# Tuning a minibinder against a halobacterial zinc finger protein

Let's begin with the surface our binder covers on the target, a small CPxCG-related zinc finger protein from Halobacteria. An exposed loop runs through its middle, with an arginine-bearing helix on one side and an acidic stretch on the other.

Here is the target: MACSACSEPTIAFLIPEEYREYAPVDTPAATLCTRCLTVDPEPDAVLEDPDFSRVSDAVPTSTHAAVPLALALDLASSLATNRAAIEDLLEAVERAGTDPLLAMDRLLADPEIDPQIDLERRRHQLEQFLY

And here is our starting minibinder, 89 residues long: NRLKELLEKYPDIIADIIFEYPELFAKYFKDVVAVFADPDGFELFMRLMKFVVKKAKELPERYEKILSVLSARDRQAFKRMIREYEKSQ

Folding the sequences together gives this model.
Amino acid sequence: MACSACSEPTIAFLIPEEYREYAPVDTPAATLCTRCLTVDPEPDAVLEDPDFSRVSDAVPTSTHAAVPLALALDLASSLATNRAAIEDLLEAVERAGTDPLLAMDRLLADPEIDPQIDLERRRHQLEQFLY
Amino acid sequence: NRLKELLEKYPDIIADIIFEYPELFAKYFKDVVAVFADPDGFELFMRLMKFVVKKAKELPERYEKILSVLSARDRQAFKRMIREYEKSQ
Repeated sequence: MACSACSEPTIAFLIPEEYREYAPVDTPAATLCTRCLTVDPEPDAVLEDPDFSRVSDAVPTSTHAAVPLALALDLASSLATNRAAIEDLLEAVERAGTDPLLAMDRLLADPEIDPQIDLERRRHQLEQFLY
Repeated sequence: NRLKELLEKYPDIIADIIFEYPELFAKYFKDVVAVFADPDGFELFMRLMKFVVKKAKELPERYEKILSVLSARDRQAFKRMIREYEKSQ
């Protein structure tokens, strides 16, 4: 399925039940854009394990880290309205063994990644928030 | 900027408009949320949501109408905004 924002390829992934209330979509599955990181609904069943390396080497390979990171990055478009959700998701990323600020730094360095939001600004704001 | 000023001065009236004109709210939902994009909008968000949550409890049929006219993504965001307000009380 092509990205709703930039038409680039996407990967599909299942949203674990513990993150459904935090997700920017109301479907049990979503897509992550390989370029702009937009999360869109996926109405169809997800039959294969996601390959997050198709997005960036900066994305963790473990779904336990990659999924909450992807959701948090999409929610970061509005920090004031998503504050608690983002905090919970980034804590889940940390518990899965990934430093979320470092992952964002690596995404910012990836020339294939062109987020719809100002990820550099959001990364700095989240640093003040969390640390 | 103009929407931010109205939200600062008249959050109760903005909430009334949201519930009286749900299709208008749906059309401008992203503009409303954009006022709260940065963390410094948190106090303003909380002031608006105080009235929105109160009206959702008082007017449940109108709340359901809002949900029905919002896009799936905007509906999820609106429900999360309510949850964010309730968690911060």

The central loop spans target Ser78 to Asn82. Every structure and binding effect we discuss, however believable, is computed rather than measured. We compare each variant with the best binder so far, the template.

## 1. P39L

Binder Pro39, in helix 4, rests against target Leu79, Gln125 and Phe129. Leucine here is expected to enhance affinity, and this variant becomes the template. It touches the same residues, so its larger side chain probably fills this mostly hydrophobic patch better.

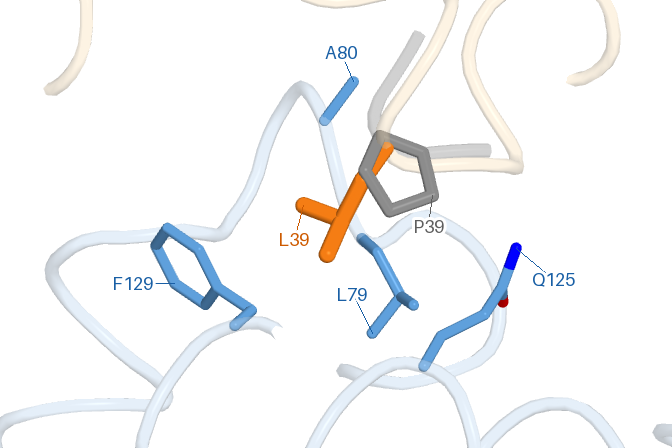
P39L beside target Leu79, Gln125 and Phe129, with the old side chain gray, the new one orange and the target blue. In every panel, a dashed line is a polar contact in that particular model; the text counts only contacts that most of the models share.

## 2. E84D

Binder Glu84, in helix 6, lies along target Thr81 to Ala84 and hydrogen-bonds to the backbone of Arg83, Ala84 and Ala85. Shortening it is predicted to leave stability about unchanged, so the template stays. Aspartate touches only target Ala84, suggesting those hydrogen bonds are dispensable or compensated elsewhere.

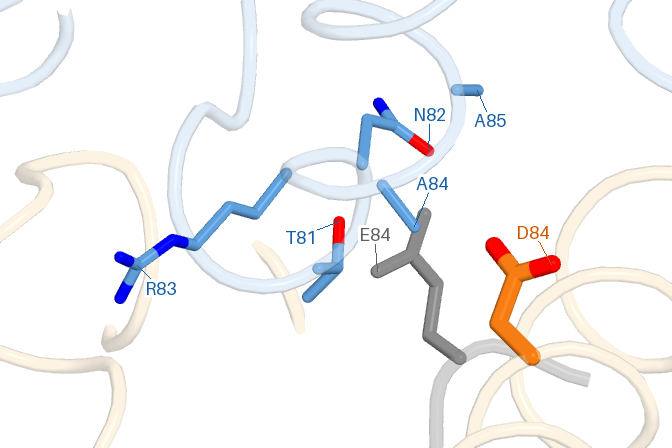
E84D beside target Thr81 to Ala85.

## 3. F36W and L39P

Binder Phe36, in helix 3, leans on target Thr81 while its backbone bonds to Ser78 and Ala80. Binder Leu39 occupies the hydrophobic patch. Mutating both is predicted to destabilize the complex severely, leaving no reliable binding mode. Since the starting binder accommodated proline, suspicion falls on the bulky tryptophan.

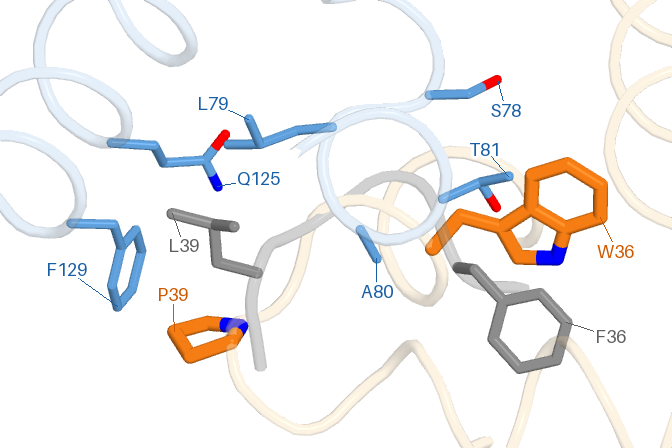
F36W and L39P near target Ser78 to Thr81, Gln125 and Phe129.

## 4. D40E and E84D

Binder Asp40 has no consistent target partner, while Glu84 bonds to the target backbone. Swapping these acids is expected to preserve affinity, and we keep the template. Binder Glu40 finds no steady partner either, and Asp84 again reaches only target Ala84.

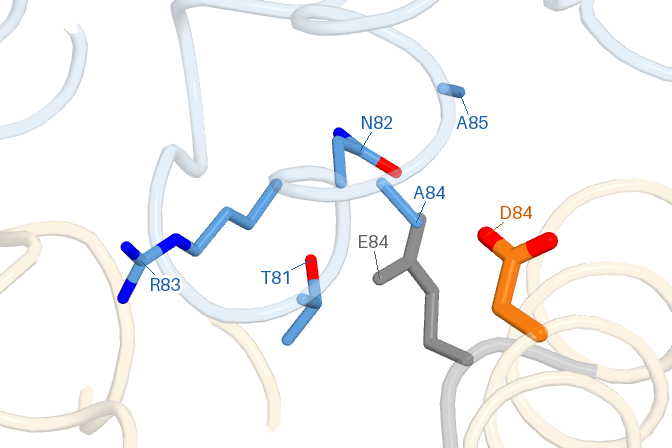
E84D, one of this variant's mutations, beside target Thr81 to Ala85.

## 5. E84R

Now we reverse the charge of binder Glu84, which caps the helix beginning at target Arg83. This is expected to reduce affinity sharply, and the docking becomes uncertain. A long, positive side chain probably suits neither that arginine nor the helix's partially positive end.

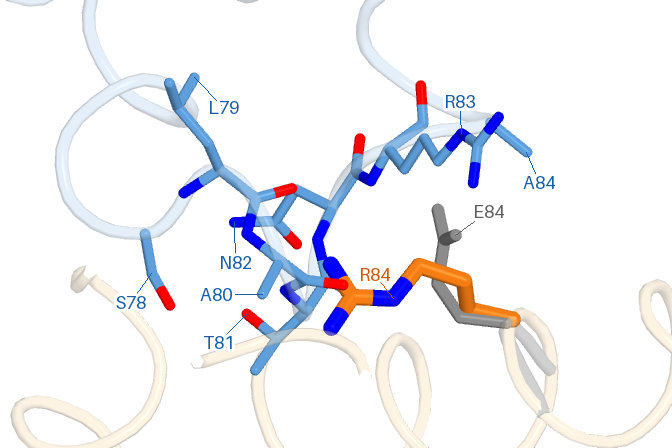
E84R, laid onto the template's pose, near target Ser78 to Ala84.

## 6. F36Y and R80K

Binder Phe36 sits on target Thr81. Binder Arg80 touches target Tyr22 and Leu75 and hydrogen-bonds to Asn82 and the Ala23 backbone. Together, these conservative mutations are predicted to destabilize the complex greatly, and no convincing arrangement emerges. The added hydroxyl or the lost guanidinium could be responsible.

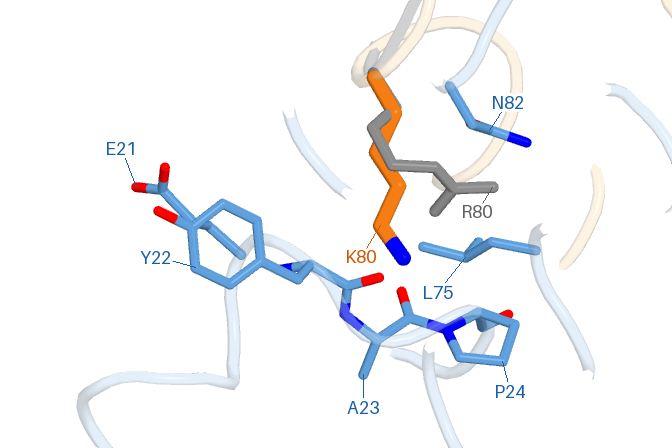
R80K, laid onto the template's pose, among target Glu21 to Pro24, Leu75 and Asn82.

## 7. A72E and S88Q

In helix 6, binder Ala72 grazes target Asp26, and Ser88 has no regular partner. The double mutation is predicted to stabilize the complex, giving us a new template. Binder Glu72 meets target Val25, Gln88 brushes target Ala84, and binder Arg73 switches its salt bridge from target Asp74 to Asp40. We cannot assign the gain to either mutation.

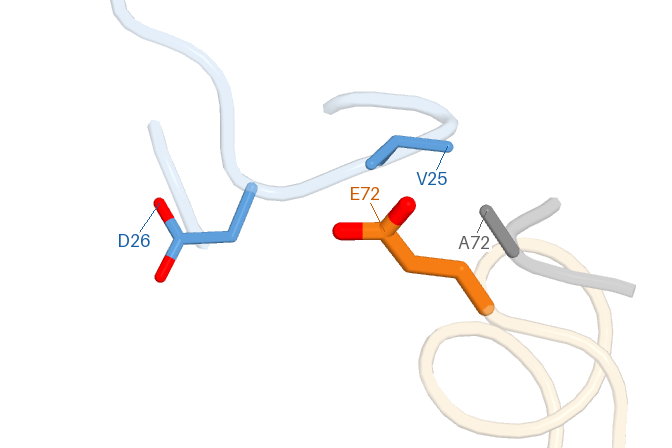
A72E beside target Val25 and Asp26.

## 8. F36Q and A37Q

The backbones of binder Phe36 and Ala37 bond to target Ala80 and Leu79 respectively, with Ala37 also reaching Arg122. We expect a large reduction in affinity from this pair of glutamines. The model offers no dependable placement, perhaps because flexible, polar side chains support that backbone pairing poorly.

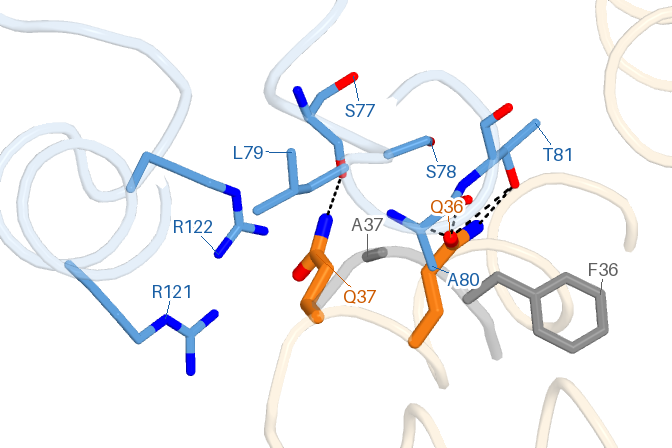
F36Q and A37Q near target Ser77 to Thr81, Arg121 and Arg122.

## 9. F42L and E84D

Binder Phe42, in helix 4, presses against target Ala80 and Arg83, and Glu84 still caps the target helix. This combination is expected to enhance affinity, so both mutations enter the template. Leu42 keeps the same partners, while Asp84 touches target Ala84 and lies near the like-charged Glu21. E84D was neutral earlier, which hints at a better fit for leucine, but F42L is never tested alone.

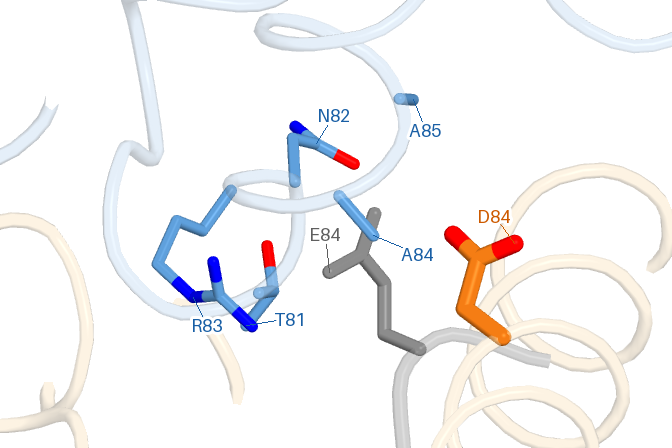
E84D, one of this variant's mutations, beside target Thr81 to Ala85.

## 10. A37V and Q76R

Binder Ala37 pairs with the target Leu79 backbone. Binder Gln76 lies across target Pro24 to Asp26 and bonds to the Arg20 and Ala23 backbone. The prediction is a strongly destabilized complex. The new residues keep most of those contacts, but binder Asp38 loses target Arg122 and Gln125, and binder Arg73 loses target Asp40. Either larger side chain might nudge the binder out of position.

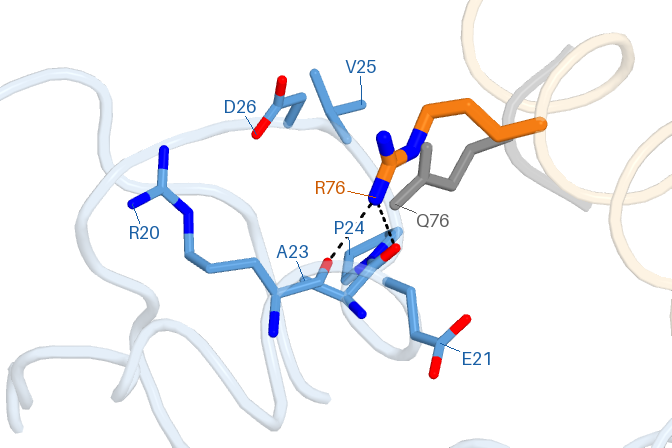
Q76R beside target Arg20, Glu21 and Ala23 to Asp26.

## 11. G41D and F45Y

In helix 4, binder Gly41 skims target Ala80, and Phe45 covers target Thr81. Expected affinity hardly moves with these mutations, and the template stands. Asp41 remains peripheral, while Tyr45 touches both target residues, so there seems to be room for a hydroxyl.

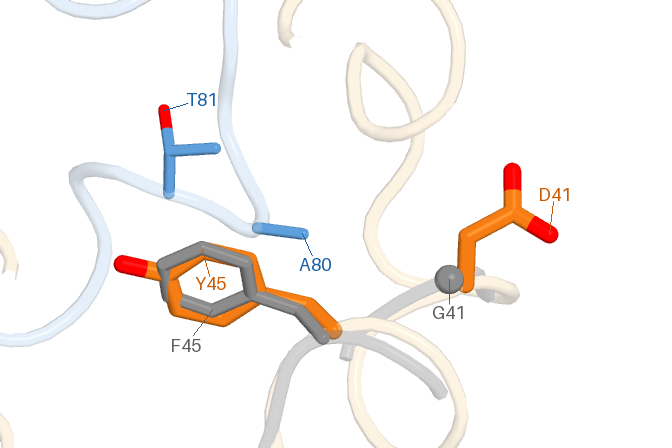
G41D and F45Y beside target Ala80 and Thr81.

## 12. F36N and L39H

Binder Phe36 holds the central loop, and Leu39 now contacts target Leu79, Arg83 and Phe129. Replacing both is predicted to destabilize the complex heavily, with no trustworthy pose. Losing hydrophobic packing at either site could account for it.

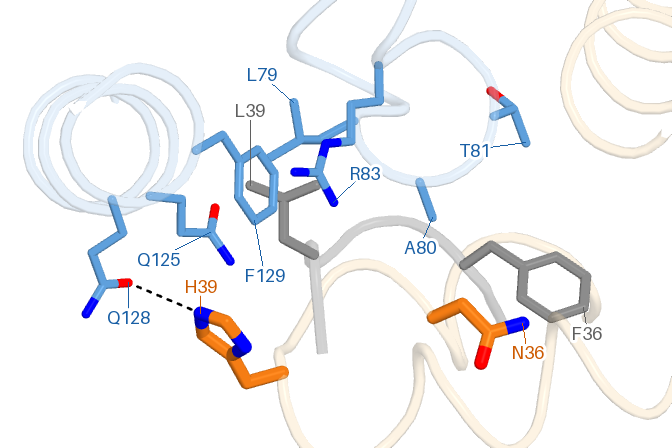
F36N and L39H near target Leu79 to Thr81, Arg83, Gln125 and Phe129.

## 13. F45R

We return to binder Phe45, over target Thr81. Arginine is expected to reduce affinity drastically, and the binder's position becomes unclear. Given that tyrosine was tolerated, this site appears to prefer an aromatic ring to a positive charge near target Arg83.

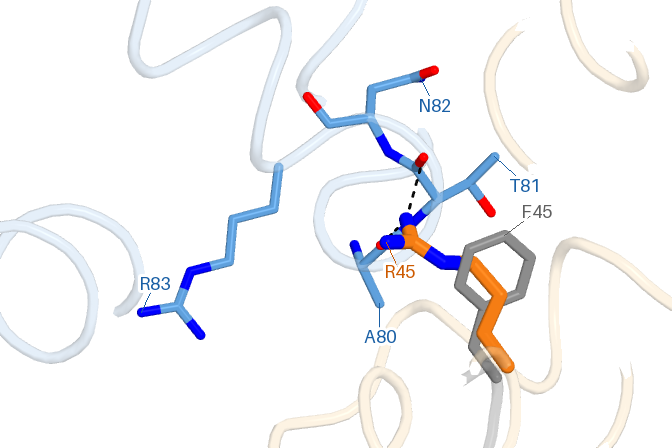
F45R near target Ala80 to Arg83.

## 14. E72M

Binder Glu72 rests on target Val25. With methionine, a large destabilization is predicted. Yet Met72 touches more of the target, adding Asp26 and Pro41. Meanwhile binder Arg73 trades target Asp40 for Asp74, and binder Gln76 loses its hydrogen bonds to the target backbone. That rearrangement may matter, though the contacts give no clear explanation.

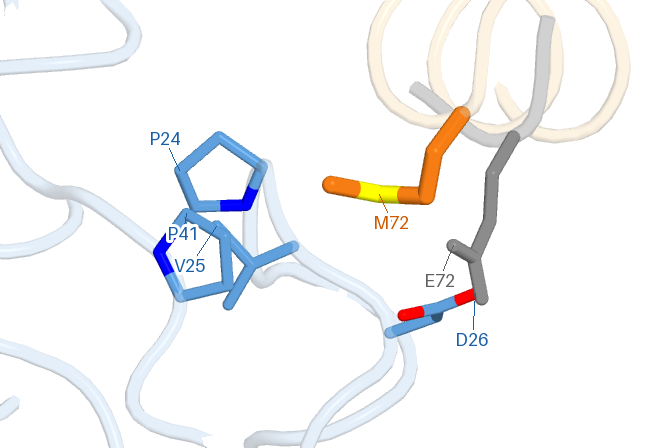
E72M beside target Pro24 to Asp26 and Pro41.

## 15. L42D

Binder Leu42 nestles against target Ala80 and Arg83. Aspartate here is expected to reduce affinity substantially. It does form a salt bridge with target Arg83, but that apparently cannot repay the lost packing and the cost of shielding a charge from water.

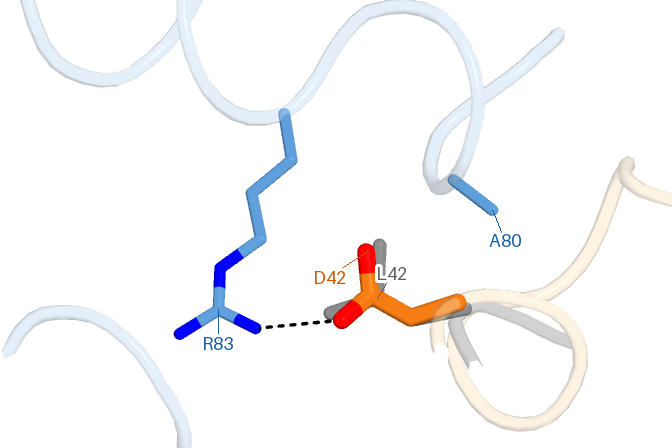
L42D beside target Ala80 and Arg83.

## 16. L39N

Binder Leu39 sits among target Leu79, Arg83 and Phe129. Mutating it to asparagine is predicted to destabilize the complex profoundly. Asn39 makes no lasting contact, binder Phe36 and Ala37 lose their backbone pairing with the loop, and binder Asp38 loses target Arg121. A nonpolar residue here seems to anchor the whole neighborhood.

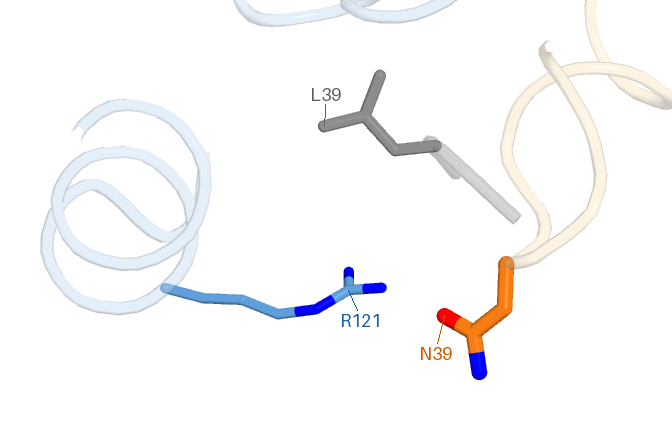
L39N near target Arg121, with the old binder laid onto the new pose.

## What this target asks of a binder

Our best design is variant 9, carrying P39L, F42L, A72E, E84D and S88Q. Its interface is confidently modelled, and it is expected to enhance affinity greatly over the start.

Here is its sequence: NRLKELLEKYPDIIADIIFEYPELFAKYFKDVVAVFADLDGLELFMRLMKFVVKKAKELPERYEKILSVLSERDRQAFKRMIRDYEKQQ

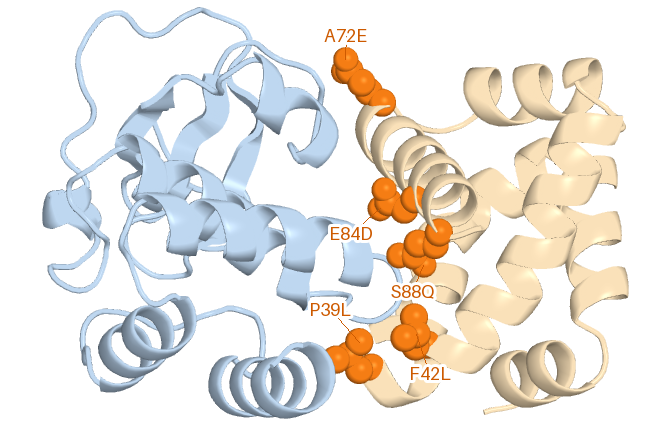
The final complex, with the target pale blue, the binder pale orange and side chains that differ from the start as orange spheres.

The predictions favor nonpolar packing around the target's central loop: leucine at binder position 39 against target Leu79 and Phe129, a hydrophobic residue at 42 against Ala80, and an aromatic ring at 45 over Thr81. They also favor keeping binder Phe36 and Ala37, whose backbones pair with that loop, although both were only mutated alongside other positions.

Polar contacts surround this core. Binder Asp38 pairs with target Arg121 and Arg122, binder Arg73 with target Asp40, and binder Gln76 and Arg80 with the backbone around target Glu21. In the models, binder position 72 prefers glutamate to methionine, and position 84 accepts either acid.

What they advise against is asparagine at binder position 39, a charge at 42 or 45, and arginine at 84. An extra contact, even a salt bridge, can still come with lower predicted affinity.